# An antibody against DNA polymerase III subunit chi

The binder, an antibody Fv, covered two helices and their adjoining loops on the chi subunit of DNA polymerase III from an unclassified betaproteobacterium. This surface mixed aromatic, aliphatic and charged side chains.

Target sequence: MTRVDFYFNVSNQLSFACRLIRKVYYDSTINCWEPMLVFCSDKNKLNDFNELLYSFSSLDFLPHIEIGDQLEGKTPIILSQNPWIPVLPRRAKLLLNLDNKICQSFCSFDRVVELVGNMETEKLPAREKFVFYKNRGFEIHNHDIHGKA

Starting design: VH: DVQLQESGPSLVKPSQTLSLTCSVTGDSDRDYPWSWIRKFPGNRLEYMGYVNPKGNTVYNPSLKSRISITRDTSKNQYYLDLNSVTTEDTATYYCANGPARYWGQGTLVTVSA VL: DIVLTQSPATLSVTPGNSVSLSCRASQSIGKGLHWYQQKSHESPRLLIKAAKLRASGIPSRFSGSGSGTDFTLSINSVETEDFGMYFCQQMLEFPFTFGGGTKLEIK

In silico complex, binder last:
Amino acid sequence: MTRVDFYFNVSNQLSFACRLIRKVYYDSTINCWEPMLVFCSDKNKLNDFNELLYSFSSLDFLPHIEIGDQLEGKTPIILSQNPWIPVLPRRAKLLLNLDNKICQSFCSFDRVVELVGNMETEKLPAREKFVFYKNRGFEIHNHDIHGKA
Amino acid sequence: DVQLQESGPSLVKPSQTLSLTCSVTGDSDRDYPWSWIRKFPGNRLEYMGYVNPKGNTVYNPSLKSRISITRDTSKNQYYLDLNSVTTEDTATYYCANGPARYWGQGTLVTVSA
Amino acid sequence: DIVLTQSPATLSVTPGNSVSLSCRASQSIGKGLHWYQQKSHESPRLLIKAAKLRASGIPSRFSGSGSGTDFTLSINSVETEDFGMYFCQQMLEFPFTFGGGTKLEIK
Repeated sequence: MTRVDFYFNVSNQLSFACRLIRKVYYDSTINCWEPMLVFCSDKNKLNDFNELLYSFSSLDFLPHIEIGDQLEGKTPIILSQNPWIPVLPRRAKLLLNLDNKICQSFCSFDRVVELVGNMETEKLPAREKFVFYKNRGFEIHNHDIHGKA
Repeated sequence: DVQLQESGPSLVKPSQTLSLTCSVTGDSDRDYPWSWIRKFPGNRLEYMGYVNPKGNTVYNPSLKSRISITRDTSKNQYYLDLNSVTTEDTATYYCANGPARYWGQGTLVTVSA
Repeated sequence: DIVLTQSPATLSVTPGNSVSLSCRASQSIGKGLHWYQQKSHESPRLLIKAAKLRASGIPSRFSGSGSGTDFTLSINSVETEDFGMYFCQQMLEFPFTFGGGTKLEIK
């Protein structure tokens, strides 16, 4: 059953997402990695995140592609604008949701990560997601990062 | 800044084990994979293997079961053991972070009778 | 293993002129290519990450381009400190292989 992890007080959503992806990527091995999927319905935001994954750290290289690319079977990080995820050569087990709404295919994943920023405009959508998962009996884990970047 | 320093013998006899240490200082970001790379005479580079943050290793198949990469996180040290060396293992050995942005200074190891 | 073929093996240039170094991969590696410079008696230095992103401290006269199988490192107005070896490396699929290198030397 899908586990949901909420991260609260995230001062910069995209920067935090990059660091979380980096940790998951480095904790794996090349031949044992399980793909992770990043969902964002806003094309401009997804394009910004795509570039940021290459540039956020001069020390790192995080291989990533958009869904539909011929390298899907070889790339651990997959970006999607589409909430309905096609069958991948390796099943992605982690969903990182950059949207303020629920990703429709979230049940296909073992783990869903939700990020909640500091601003009041982000709190109502986050509460609606929390209530959605809670009312359906999903296991929810909360992480308060207290302005930790 | 990260500083890497390789240490170990500069001369090893055939059939012995080549053992090197990489000492890492100046970086609190230890969640990176750490790797060993060697450069042969004639400028050919070979990525030998790495150890990831969970302690799992990945080795170049060209080295078969001769290679071992280990770590001591309490000492901030990473080790290379290459068994049953031959003269073809003569090379400059580097430790590096996983993306290979920071390389050590390198240590030349000659395998000779 | 993914084979990287660098050409030319040696490139002679007069300082002030511009050059291009080629790296060709045996199969697509997307943008998973790095460029390194290695001068005599020094460790390799990362120049370009992910085909086109200059590493910190690298002069703007260095630029990278390409994706898939064909990659180029360009040096605009070569300076005397630029002479040495240049290697490409792919980081998509282990083992993370290197090209054979291009030696950049004074003409």

All structures and effects here were predicted by computer, and none was confirmed by experiment. H: and L: mark the binder's heavy and light chains, each numbered sequentially rather than by an antibody scheme; unprefixed residues are the target's. Each trial modified the incumbent, the best design so far, and was compared with it.

## Around Y26 and F61

Trial 1 combined H:N52→Y and H:K54→N in CDR-H2. The asparagine had hydrogen-bonded to the backbone of D27 and S28, and the lysine had rested against D27. The pair was predicted to be neutral and was not kept. The pose shifted, H:Y52 only grazed the target, and H:N54 bonded to the D27 backbone, perhaps offsetting the loss.

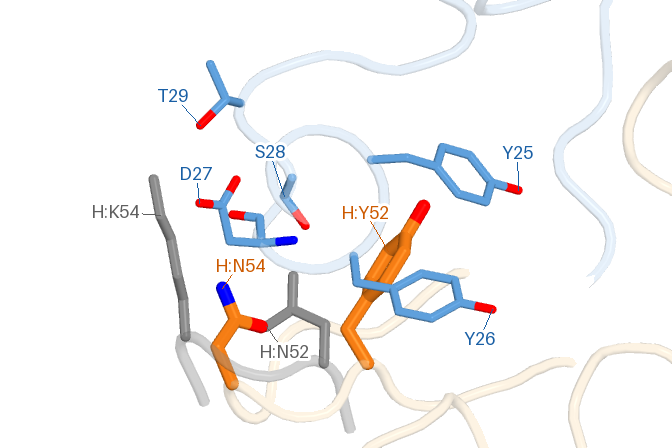
H:N52→Y and H:K54→N near Y26, D27 and S28, with old side chains gray, new ones orange and target residues blue. The close-ups each come from a single predicted structure, whose polar contacts are dashed; the text counts only contacts that most of the models share.

Trial 2 made H:Y50→W and L:G32→H, where the tyrosine had contacted I30 and the glycine had hardly reached F61. Computed binding went up sharply, and this became the incumbent. H:W50 lay against Y26, while L:H32 met F61 and P63 and hydrogen-bonded to the H64 backbone. Larger rings probably filled unused space, though their contributions could not be separated.

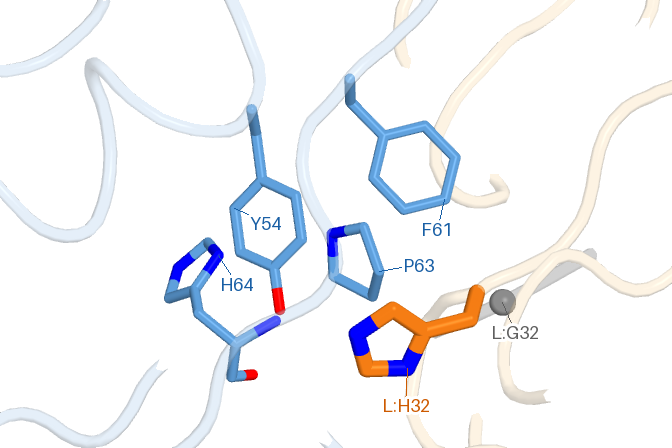
L:G32→H with Y54, F61, P63 and H64.

## CDR-H1, CDR-H3 and the D60 loop

Trial 3 paired H:Y32→F with H:V58→Y. The tyrosine had hydrogen-bonded to R22, S57 and D60 and touched Y26; the valine had contacted T29 and I30. The pair was predicted to weaken binding and was dropped. Lacking a hydroxyl, H:F32 simply lay on L59 and D60, while H:Y58 retained only I30. Either loss could have mattered.

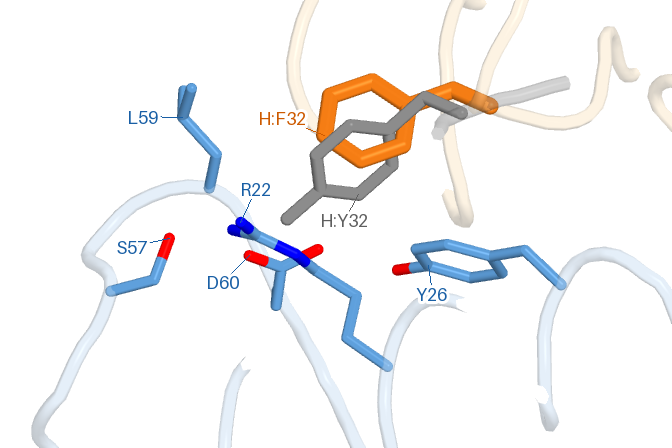
H:Y32→F with R22, Y26, S57, L59 and D60.

Trial 4 tried H:Y32→N, at the same tyrosine, with H:P99→N, whose proline had sat against Y26. This was computed to be strongly unfavorable. H:N32 scarcely reached L59 and D60, although H:N99 contacted both and bonded to the L59 backbone. Removing two rings from beside Y26 probably cost more than that bond returned.

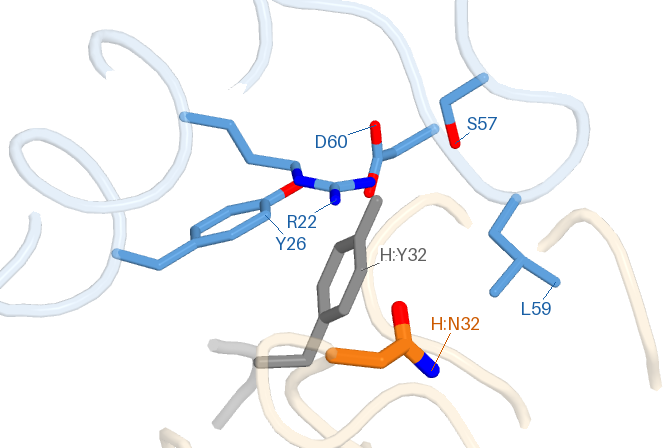
H:Y32→N with R22, Y26, S57, L59 and D60.

In trial 5, H:Y32→N again replaced that hydrogen-bonding tyrosine, now alongside L:K31→R, whose lysine had leaned on Y54. Computed binding went down. L:R31 kept Y54 and added a salt bridge to E51, but H:N32 held only a hydrogen bond to R22. The missing ring was the likelier cause.

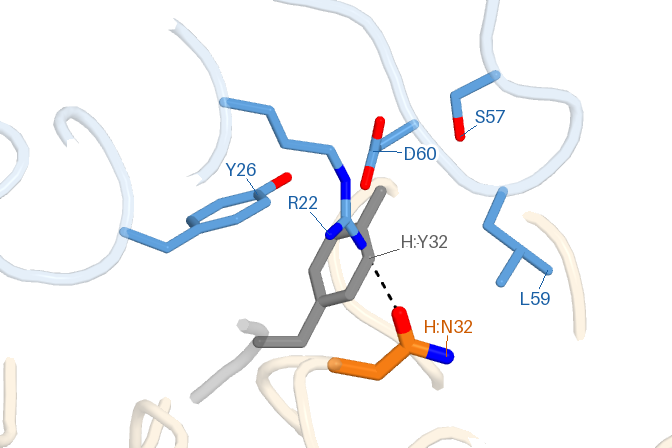
H:Y32→N beside R22, Y26, S57, L59 and D60.

Trial 6 tested H:P99→N alone, removing the proline that touched Y26. It was expected to hurt, although H:N99 hydrogen-bonded to Y26 and the L59 backbone and contacted D60 and F61. Proline restricts the backbone, so it may have shaped this short loop. The heavier predicted loss in trial 4 suggested that H:Y32→N had added its own cost.

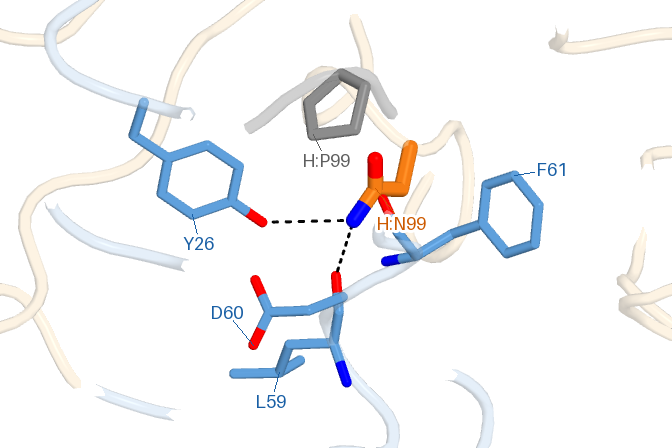
H:P99→N with Y26, L59, D60 and F61.

## The edge at K74

Trial 7 made L:E93→L in CDR-L3. The glutamate, salt-bridged to K74 in the starting design, only brushed it in the incumbent. The replacement was predicted to strengthen binding and was carried forward. L:L93 nestled against K74, plausibly because a lysine's hydrocarbon stem offers nonpolar surface. Elsewhere, H:Y32 lost its bonds to R22 and S57, and both it and H:P99 gained contact with L59.

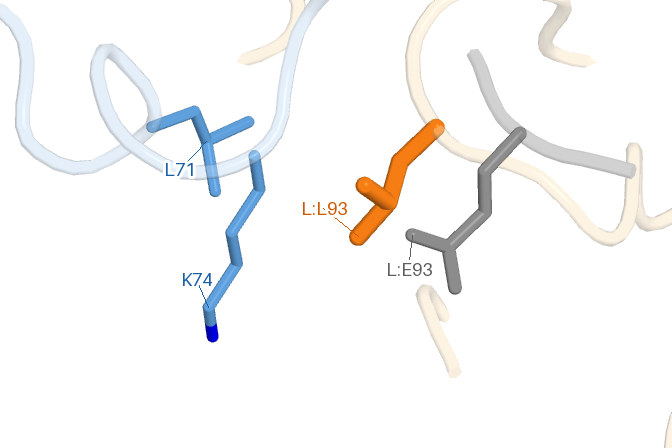
L:E93→L with L71 and K74.

## The heavy-chain face and its rim

Trial 8 combined H:D31→L and H:P99→M. The aspartate had skimmed Y26, and the proline now rested on L59 and F61. The combination was predicted to be deleterious. H:L31 found no stable partner, and H:M99 contacted Y25 and Y26 instead of the proline's partners. This again suggested a role for proline, though the leucine might have contributed.

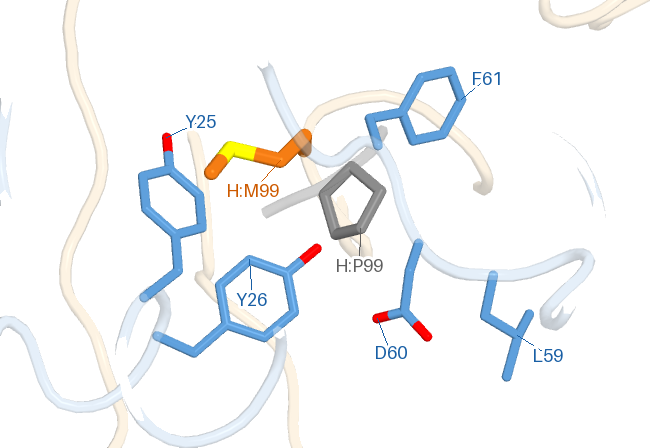
H:P99→M with Y25, Y26, L59, D60 and F61.

Trial 9 joined H:Y32→F to H:N56→K. The tyrosine now lay on Y26 and L59, while the asparagine grazed D27, S28 and T29. Computed binding hardly moved, so the incumbent stayed. H:F32 kept both contacts and added R22; H:K56 remained peripheral. With the tyrosine no longer hydrogen-bonded, its hydroxyl seemed dispensable.

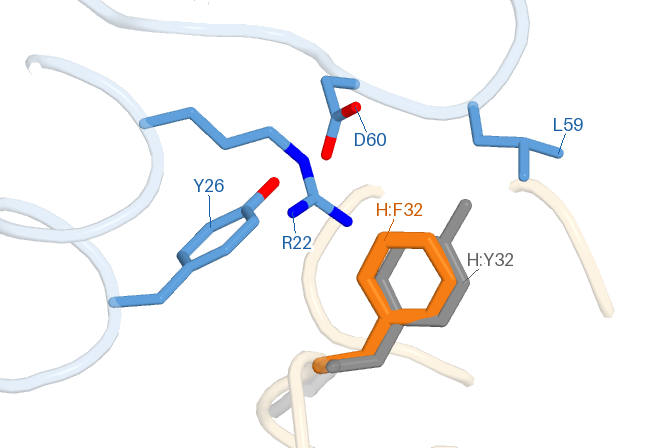
H:Y32→F with R22, Y26, L59 and D60.

Trial 10 isolated H:K54→N, at a lysine now salt-bridged to D27. It was predicted to be neutral and was set aside. H:N54 still touched D27 and hydrogen-bonded to its backbone, so one polar interaction apparently substituted for another.

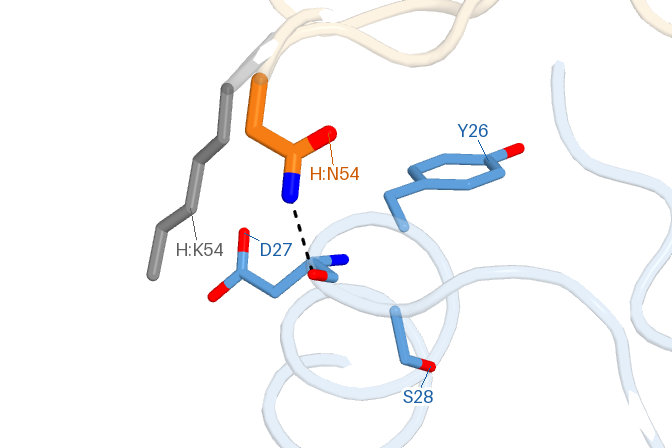
H:K54→N with Y26, D27 and S28.

Trial 11 made H:Y59→F, where the tyrosine had only glancing contact with the target's N31. No real effect on binding was predicted, and the incumbent stood. H:F59 was equally marginal, suggesting that the hydroxyl had done little there.

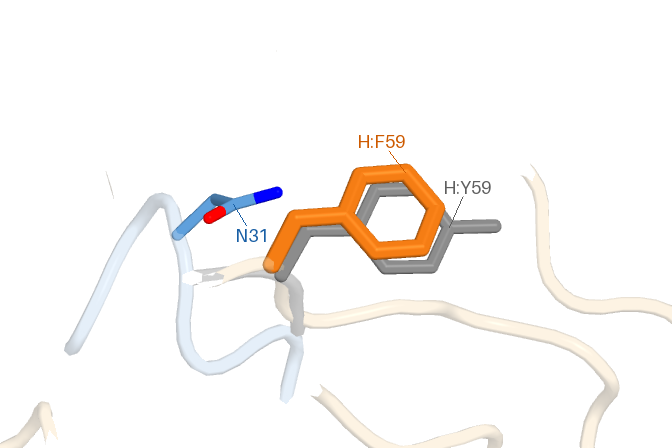
H:Y59→F with target residue N31.

Trial 12 introduced H:R101→I and L:K31→I. The arginine had contacted L59; the lysine had formed a salt bridge with E51, lain on Y54 and bonded to it through its own backbone. Computed binding stayed about level, and neither was kept. H:I101 touched L59 and D60, and L:I31 retained only nonpolar contact with Y54. Neither charge appeared essential, unless opposing effects canceled.

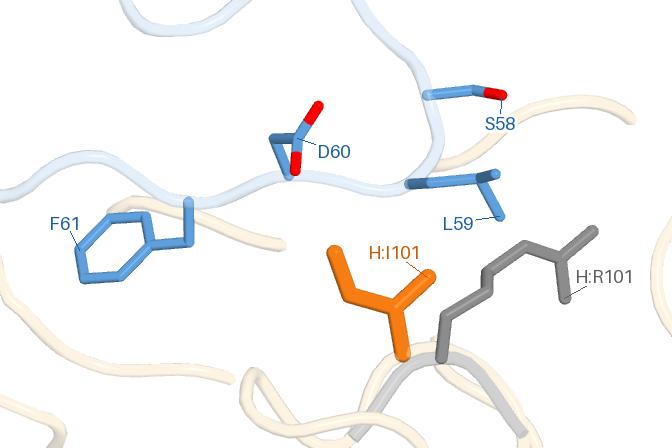
H:R101→I with S58, L59, D60 and F61.

Trial 13 paired H:D31→Q with H:N52→S. The aspartate had brushed Y26, and the asparagine had bonded to the backbone of Y26 and S28. Expected neither to help nor to hurt, the pair was left behind. H:Q31 stayed marginal and H:S52 kept the Y26 bond. A new bond from H:N56 to the D27 backbone may have compensated for losing S28.

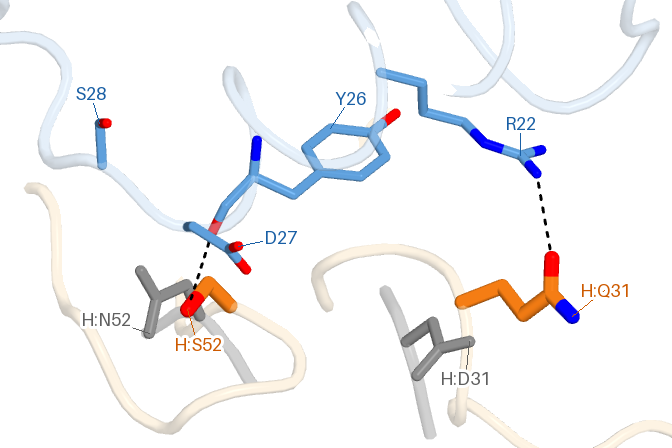
H:N52→S and H:D31→Q with R22, Y26, D27 and S28.

## The P63–T75 patch and the heavy-chain loops

Trial 14 made L:Q27→K and L:L92→T. The glutamine had just reached L71, whereas the leucine had sat among P63, I65, L71 and T75. The pair was predicted to weaken binding greatly. L:K27 remained peripheral, L:T92 kept only L71, and several binder residues lost hold of F61. The shorter, more polar threonine probably left this largely hydrophobic patch underfilled.

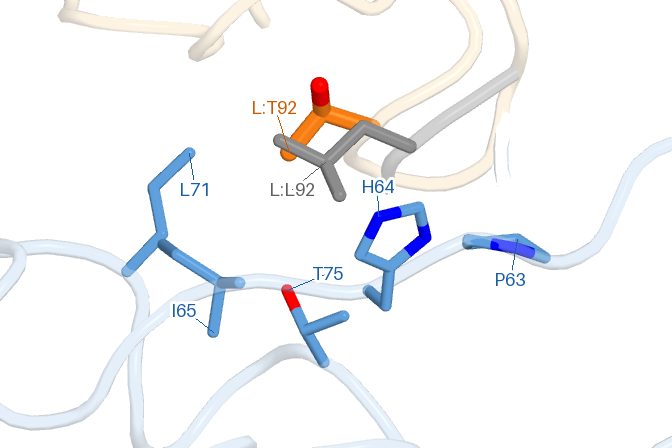
L:L92→T with P63, H64, I65, L71 and T75.

Trial 15 combined H:K54→H, at the salt bridge to D27, with H:N56→W, at the asparagine skirting D27 through T29. The result was computed to be neutral, leaving the incumbent in place. H:H54 hydrogen-bonded to D27 and H:W56 lay on T29. Extra bulk at this rim apparently bought little.

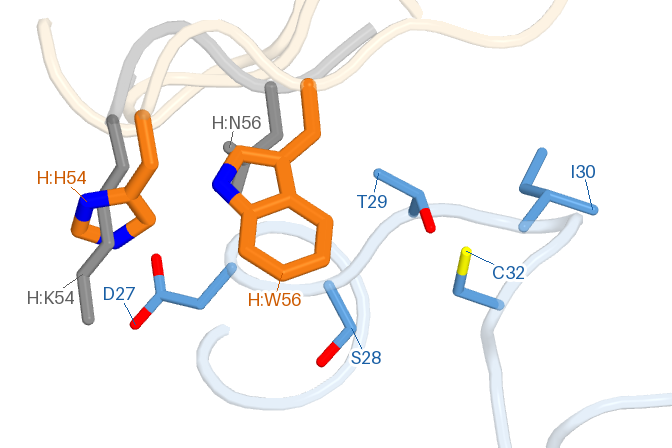
H:N56→W and H:K54→H with D27, S28, T29 and I30.

Trial 16 tested L:L92→P alone, at the leucine contacting P63, I65, L71 and T75. Computed binding went down. L:P92 touched L71 and made a backbone hydrogen bond to T75, but lost P63 and I65. Like threonine, proline seemed to lack leucine's reach.

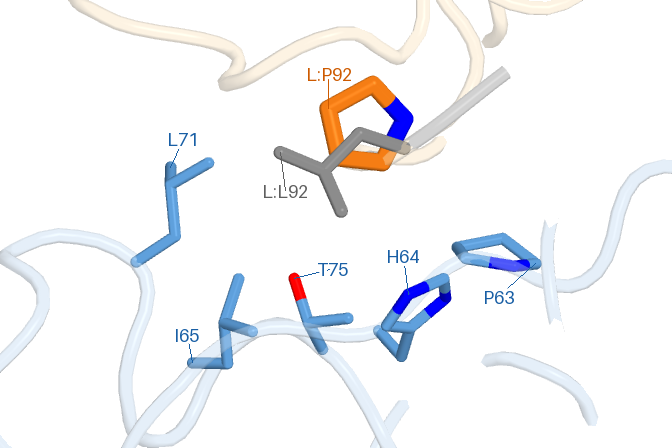
L:L92→P with P63, H64, I65, L71 and T75.

Trial 17 made H:Y32→H and H:R101→G. The tyrosine had rested on Y26 and L59, and the arginine on L59. The pair was predicted to be beneficial and became the incumbent. H:H32 kept Y26, and H:G101 scarcely touched L59. Elsewhere, H:N52 gained a bond to the D27 backbone and L:F94 met I30, but both had also appeared in neutral trials. The contacts did not explain the gain, and neither replacement could be credited alone.

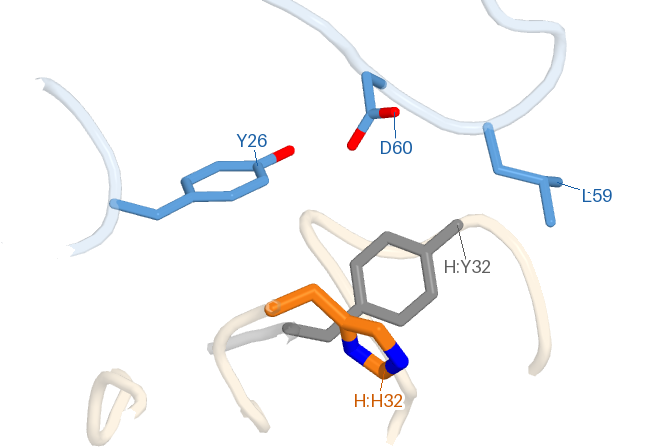
H:Y32→H with Y26, L59 and D60.

## The whole interface

The design from trial 17 was the best overall, carrying H:Y32→H, H:Y50→W, H:R101→G, L:G32→H and L:E93→L. Its interface was modeled with confidence, and it was predicted to bind far better than the starting design.

Final design: VH: DVQLQESGPSLVKPSQTLSLTCSVTGDSDRDHPWSWIRKFPGNRLEYMGWVNPKGNTVYNPSLKSRISITRDTSKNQYYLDLNSVTTEDTATYYCANGPAGYWGQGTLVTVSA VL: DIVLTQSPATLSVTPGNSVSLSCRASQSIGKHLHWYQQKSHESPRLLIKAAKLRASGIPSRFSGSGSGTDFTLSINSVETEDFGMYFCQQMLLFPFTFGGGTKLEIK

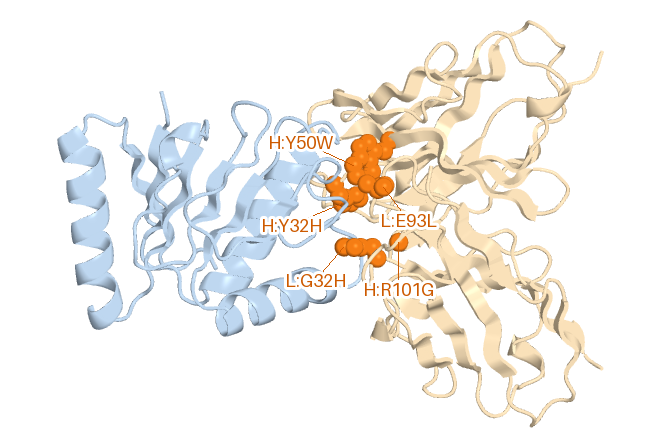
The final complex, with the target pale blue, the binder pale orange and side chains that differ from the start as orange spheres.

The predictions favored rings around Y26: tryptophan at H:50, which also reached Y25 and I30, and histidine, tyrosine or phenylalanine at H:32. On the light chain, they favored histidine at L:32 against Y54, P63 and H64, leucine at L:92 across P63, I65, L71 and T75, and leucine at L:93 along K74. Proline remained the preferred residue at H:99, beside D60 and F61. L:H34, L:L46, L:K49 and L:M91 also surrounded F61, with L:K49 bonding to the nearby target backbone, but these positions were never varied.

The rim at H:54, H:56 and H:59 tolerated the replacements tried, and H:101 did not appear to need a side chain. The predictions argued against shortening L:92, replacing H:P99, or exchanging the ring at H:32 for asparagine, even where doing so brought new hydrogen bonds.